Substitutions in a nanobody against an AadA C-terminal domain protein

Our target is the adenylyltransferase AadA C-terminal domain-containing protein from Paenibacillus algorifonticola.

The target sequence: MKSILYDVQHASTDIIETPMYISLNLCRVLFYLREGAVSSKKEGGDWGMQALPSEYRPIIQHCLNEYSGSEDSTALNREKLTDFADYMLSEINKINRIAMD

The starting nanobody, numbered sequentially along its chain: QVQLVESGGGLVQPGGSLRLSCAASRSIADFDIVGWYRQAPGKERESVASHFFMGLIFYADSVKGRFTISRDNAKNTVYLQMNSLKPEDTAVYYCTTVDRKSDEVSWGQGTQVTVSS

The structures and binding changes here are all computed predictions, not measurements.

We begin with Met54Glu/Arg100Glu, which in the predictions appears to compromise binding. Met54 in CDR2 only grazes the target, while Arg100 in CDR3 makes a backbone hydrogen bond to target Lys41. With the glutamates, the nanobody shifts, that bond disappears, and binder Asp32 loses its salt bridge to the same lysine. We cannot separate the two substitutions' effects.

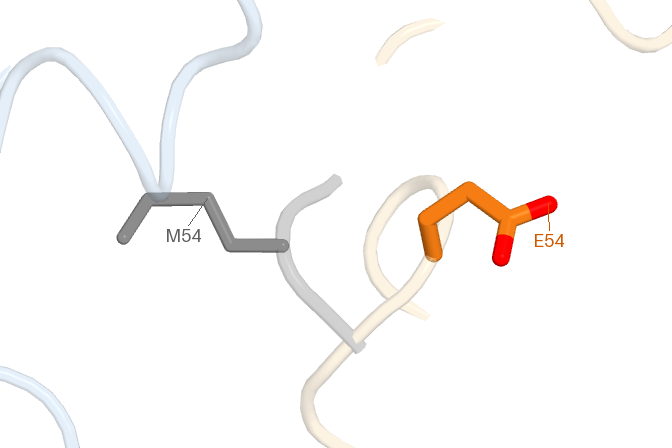
Met54Glu, with the old binder laid onto the new pose, the old side chain gray and the new orange; target residues, blue in other close-ups, are too distant to draw. Here and below, any dashes link polar atoms that lie close in one sampled model; a bond that most other predictions lack is treated as absent in the text.

Asp32Tyr, placed in the baseline (our best design so far), shifts predicted binding very unfavorably. This CDR1 aspartate forms salt bridges with target Arg28 and Lys41, which a neutral ring cannot do. The mutant has no reliable pose, so blaming the lost charge is an inference.

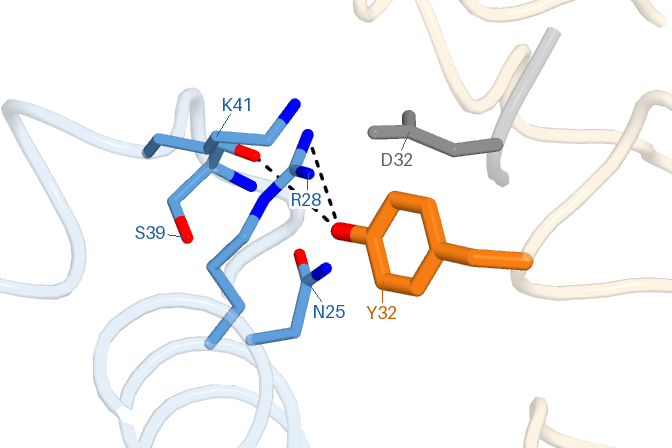
Asp32Tyr with target Asn25, Arg28, Ser39 and Lys41.

If we introduce Ile33Leu/Asp103Ala, binding is expected to weaken sharply. Ile33 in CDR1 rests against target Arg28, and Asp103 in CDR3 hydrogen-bonds to target Tyr67 and the backbone of Lys41 and Lys42. Alanine cannot supply those bonds, but the mutant cannot be placed confidently, and either substitution could be responsible.

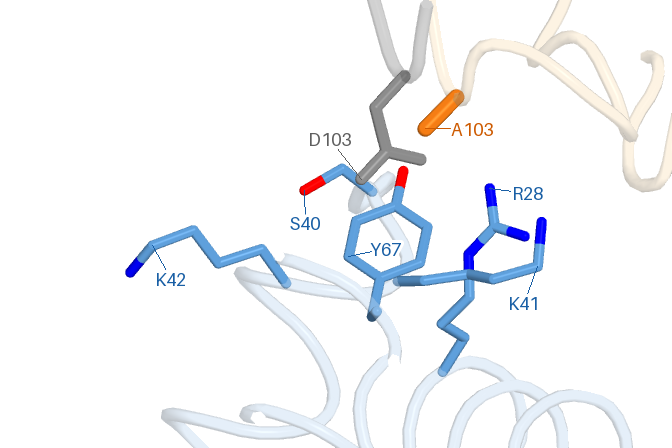
Asp103Ala with target Arg28, Ser40, Lys41, Lys42 and Tyr67.

The thing to know about Arg100Tyr is that it weakens the modelled interaction. The tyrosine finds target Ile4, Arg28 and Val29, and the backbone hydrogen bond moves from target Lys41 to Arg28. But the nanobody shifts and its Asp32 loses both salt bridges, which probably outweighs the new packing.

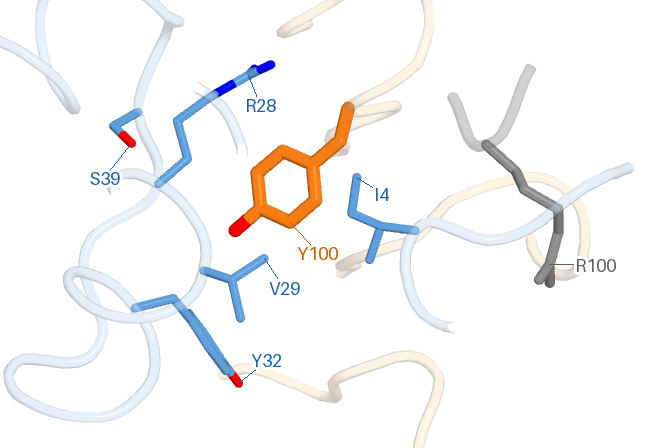
Arg100Tyr with target Ile4, Arg28 and Val29, the old binder laid onto the new pose.

As computed, Ser50Arg appears to compromise binding severely. This CDR2 serine lies against target Tyr32 and hydrogen-bonds to it. Arginine keeps only the packing, the pose moves, and binder framework Tyr37 loses its bonds to the target backbone at Gly36 and Val38. There seems to be too little room for arginine.

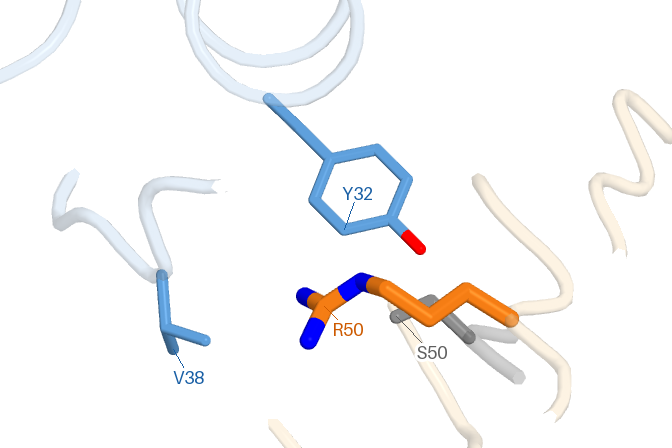
Ser50Arg with target Tyr32 and Val38.

Arg100Lys, placed in the baseline, shifts predicted binding favorably, and we carry it forward. Lysine preserves the positive charge and the backbone bond to target Lys41. Binder Ile33 gains target Val38 and binder Phe53 gains target Arg28, although the binder's Asp103 loses its salt bridge and its Trp107 leaves target Val38. This position may prefer a flexible cation, but the contacts do not explain lysine's advantage.

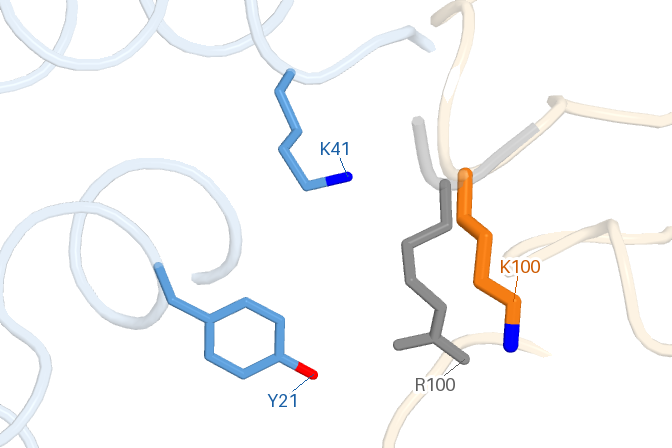
Arg100Lys with target Tyr21 and Lys41.

If we add Met54Arg/Gly55Thr, binding is predicted to improve, so both join the baseline. Position 54 gives up packing against target Asp7 and Val8. Gly55 only skims target Ile4, whereas threonine bonds to target Asp7 through both backbone and hydroxyl, and binder Leu56 adds a backbone bond there too. This CDR2 network may explain the gain, though neither substitution is tested alone.

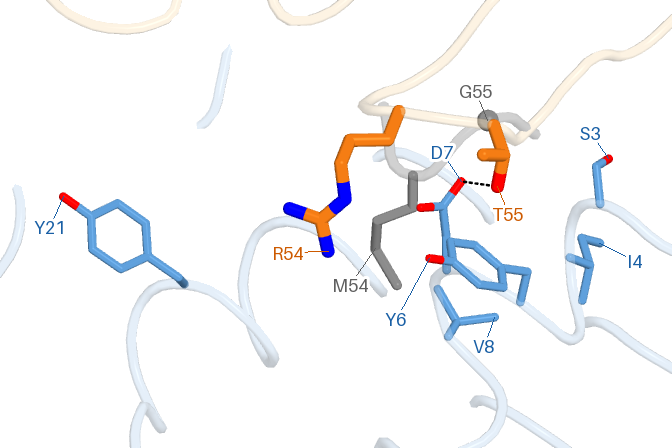
Met54Arg/Gly55Thr with target residues including Ile4, Asp7 and Val8.

What matters about Asp32Trp/Val98Gln is that it greatly weakens the predicted interaction. We again remove the charge facing target Arg28 and Lys41, and also replace a compact CDR3 valine that sits against target Ser39 and Ser40. No trustworthy pose emerges, and the glutamine's share of the damage is unknown.

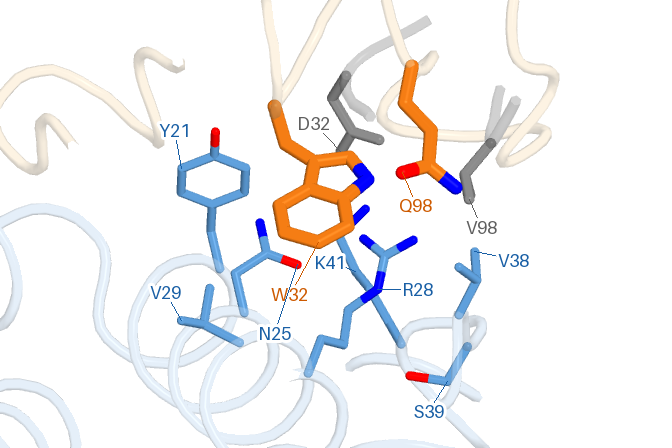
Asp32Trp/Val98Gln with target residues including Arg28, Ser39 and Lys41.

In the predictions, Phe58Trp/Asp103Tyr appears to compromise binding badly. Phe58 in CDR2 covers a hydrophobic patch of target Val29, Tyr32 and Leu33, while Asp103 bonds to target Ser40, Lys41, Lys42 and Tyr67. Both replacements are bulkier, but without a dependable pose, crowding is only a guess.

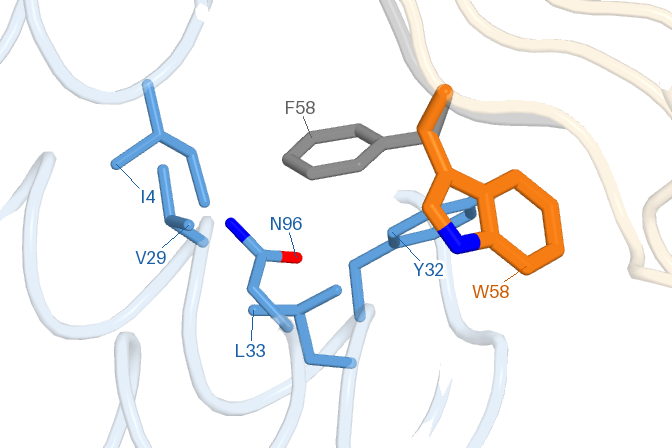
Phe58Trp, laid onto the earlier pose, with target Val29, Tyr32 and Leu33.

Lys101Leu, placed in the baseline, leaves predicted binding about where it was. Either side chain at this CDR3 position only brushes target Tyr67, so its chemistry probably matters little. We keep the lysine.

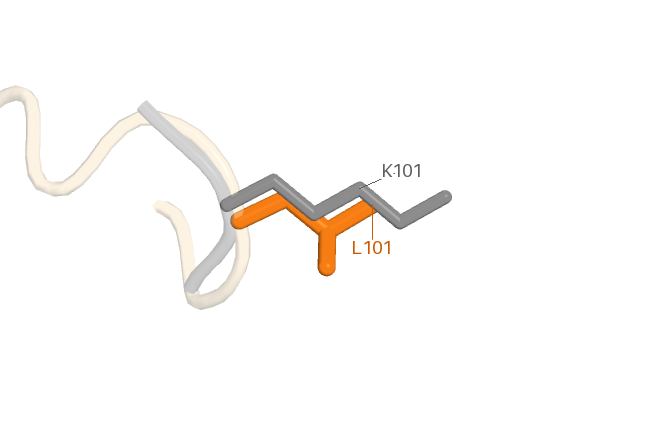
Lys101Leu, with no target residue near enough to draw.

If we introduce Ile57Thr, binding is expected to improve, and this becomes the baseline. The isoleucine in CDR2 scarcely reaches target Ser3, and threonine has no consistent partner, so the benefit looks indirect. Binder Phe53 now meets target Tyr6 and Asp7, and binder Arg54 meets target Leu5, although binder Leu56 loses its bond to target Asp7 and its contact with Val29.

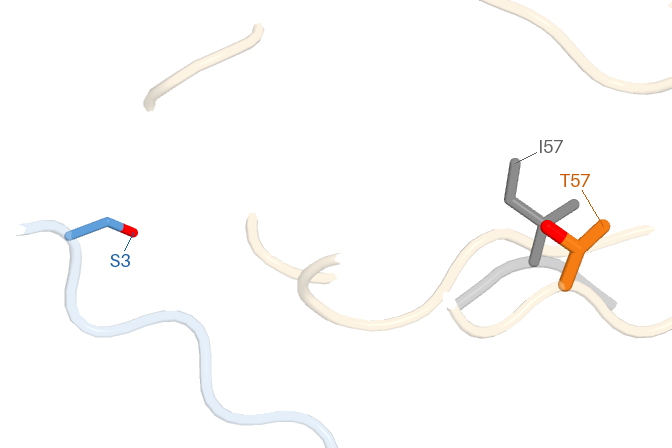
Ile57Thr with target Ser3.

The thing to know about Asp103Ala alone is that it drastically weakens the modelled interaction. The carboxylate accepts hydrogen bonds from target Ser40 and Tyr67 and from the backbone of Lys41 and Lys42. A methyl group can accept none, and the nanobody no longer finds a convincing placement.

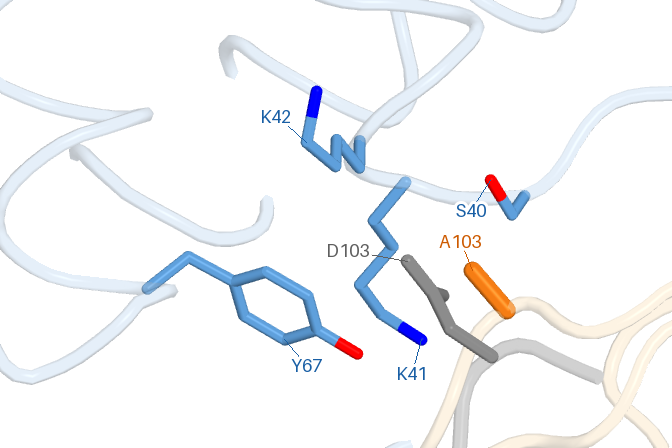
Asp103Ala, laid onto the earlier pose, with target Ser40, Lys41, Lys42 and Tyr67.

As computed, Asp103Asn appears to compromise binding severely, again leaving the pose uncertain. Asparagine has nearly the same size as aspartate, but it is neutral and swaps an acceptor oxygen for a donor group. This suggests that the site beside the target's lysines needs the carboxylate itself.

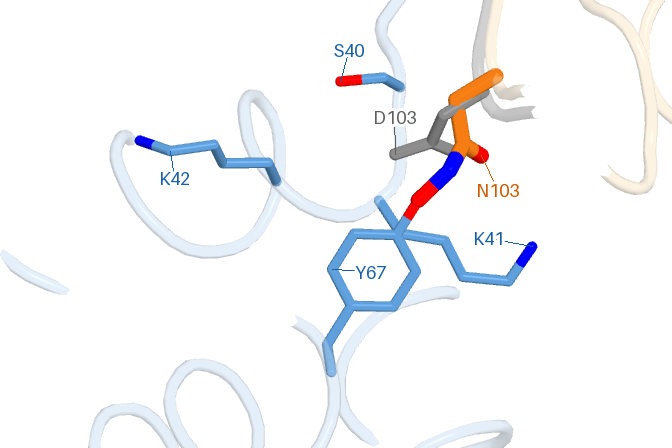
Asp103Asn with target Ser40, Lys41, Lys42 and Tyr67.

Phe31Asn, placed in the baseline, shifts predicted binding very unfavorably. This CDR1 ring hardly contacts target Leu5, and asparagine makes no lasting contact, so direct interactions do not explain the drop. Binder Arg54 gains a salt bridge to target Asp7, but CDR2 loses contacts with target Leu5, Tyr6 and Gln9. Perhaps the ring supports the nanobody's own loops.

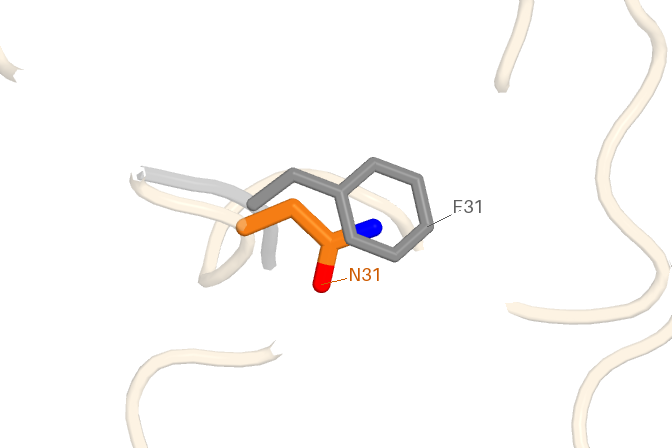
Phe31Asn, with no target residue near enough to draw.

If we introduce Leu56Phe, binding is expected to weaken greatly. The leucine nestles against target Gln9 and Ile98, whereas phenylalanine holds no stable contact, and binder Phe53 and Arg54 lose packing too. The larger, flat ring probably fits poorly.

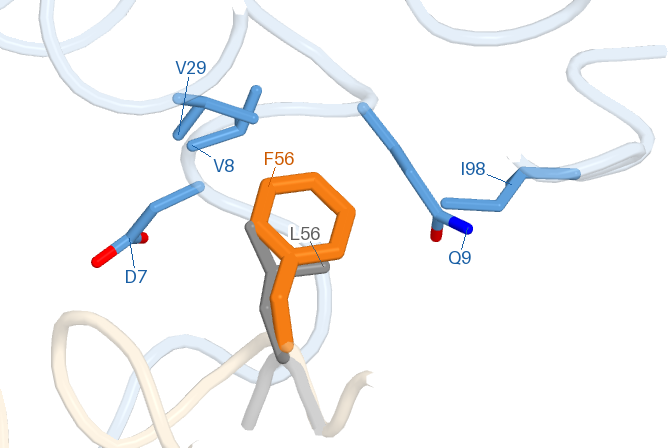
Leu56Phe with target Asp7, Val8, Gln9, Val29 and Ile98.

The point about Leu56His is that it sharply weakens the predicted interaction. Histidine loses leucine's packing and merely grazes target Ile4, while binder Arg54 and Thr55 lose their backbone bonds to target Asp7. With a polar ring and a nonpolar ring both faring badly, leucine's aliphatic shape seems important.

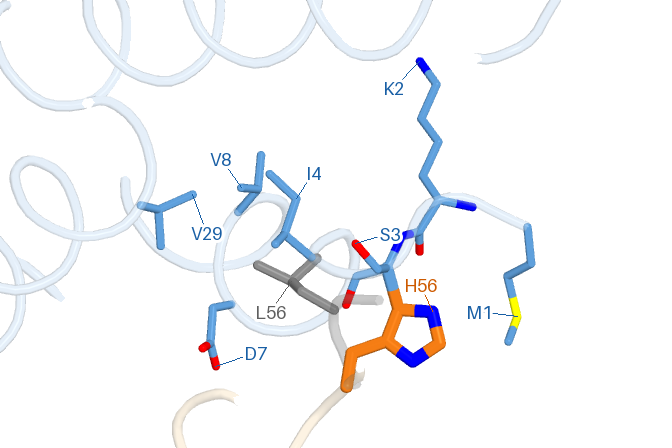
Leu56His with target residues including Ile4, Asp7 and Val8.

In the predictions, Val98Tyr appears to compromise binding heavily. Valine fits against target Ser39 and Ser40; tyrosine keeps Ser40 and reaches target Arg28. The pose changes, binder Asp32 loses both salt bridges, and binder Ile33 leaves that arginine. The ring seems to displace the arginine's existing partners.

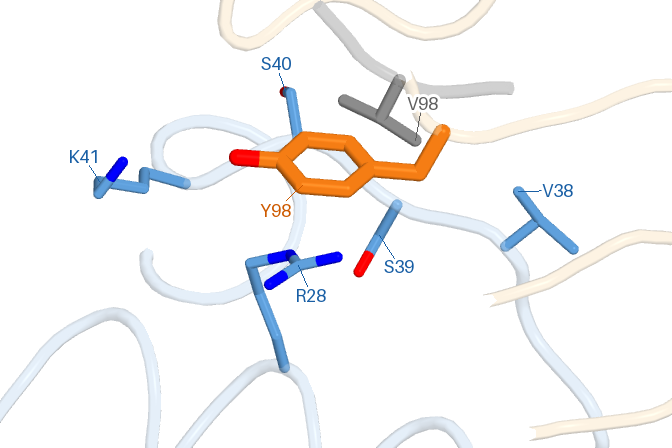
Val98Tyr with target Arg28, Val38, Ser39, Ser40 and Lys41.

Ile33Leu, placed alone in the baseline, shifts modelled binding far for the worse. Isoleucine touches both target Arg28 and Val38, but leucine keeps only Val38. CDR2 also rearranges its contacts, losing those with target Gln9. Since the side chains are isomers, the position of the branch probably makes the difference.

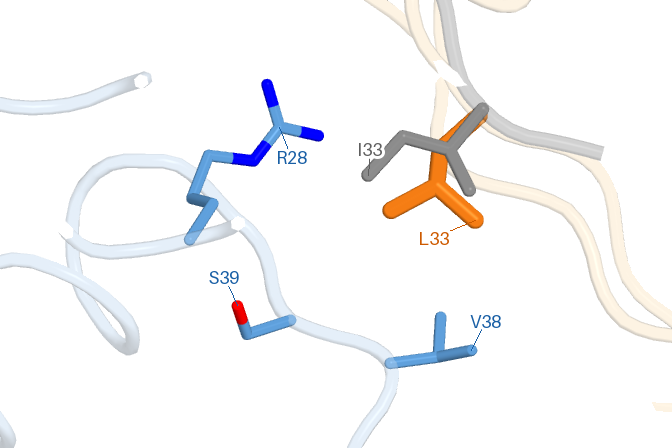
Ile33Leu with target Arg28, Val38 and Ser39.

If we introduce Asp103Tyr alone, binding is predicted to weaken drastically, and no reliable pose remains. A bulky, neutral phenol presumably cannot reproduce the carboxylate's bonds around target Ser40, Lys41, Lys42 and Tyr67, in keeping with the alanine and asparagine mutants.

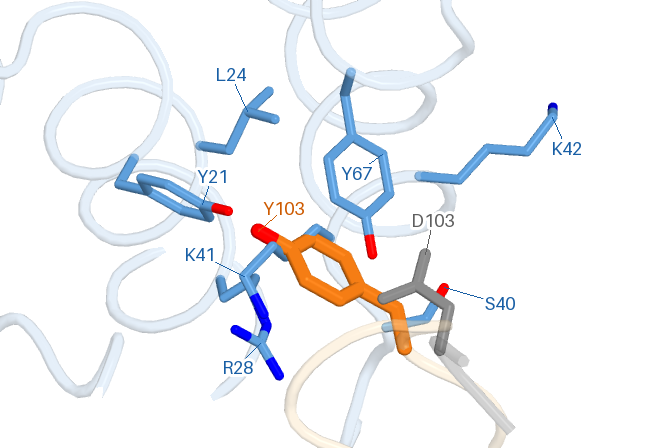
Asp103Tyr, laid onto the earlier pose, with target Ser40, Lys41, Lys42 and Tyr67.

Our best design therefore carries Met54Arg/Gly55Thr/Ile57Thr/Arg100Lys. It is predicted to bind far better than the starting nanobody, with a confidently modelled interface.

Its sequence: QVQLVESGGGLVQPGGSLRLSCAASRSIADFDIVGWYRQAPGKERESVASHFFRTLTFYADSVKGRFTISRDNAKNTVYLQMNSLKPEDTAVYYCTTVDKKSDEVSWGQGTQVTVSS

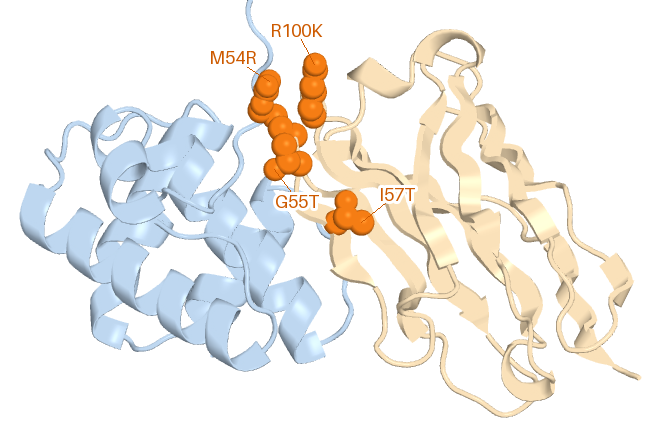
The final complex, with the target pale blue, the binder pale orange and the substituted side chains as orange spheres.

So what does this target want? The predictions favor two acidic anchors on the binder: Asp32 for target Arg28 and Lys41, and Asp103 for target Ser40 through Lys42 and Tyr67. They also favor closely fitting aliphatic side chains, with binder Ile33 against target Arg28 and Val38, binder Leu56 against target Gln9 and Ile98, and binder Val98 against target Ser39 and Ser40. Around target Tyr32, the binder offers a small Ser50 and the rings of Phe52 and Phe58, while its Tyr37 bonds to the nearby target backbone.

The predicted gains come from binder Lys100, from Arg54 together with Thr55, whose hydroxyl ends up engaging target Asp7 and Gln9, and from Thr57, apparently indirectly. The predictions argue against neutralizing either anchor, putting rings at binder positions 56, 98 or 100, crowding position 50 or moving the branch at 33. They also favor keeping binder Phe31, even though it has so little contact with the target.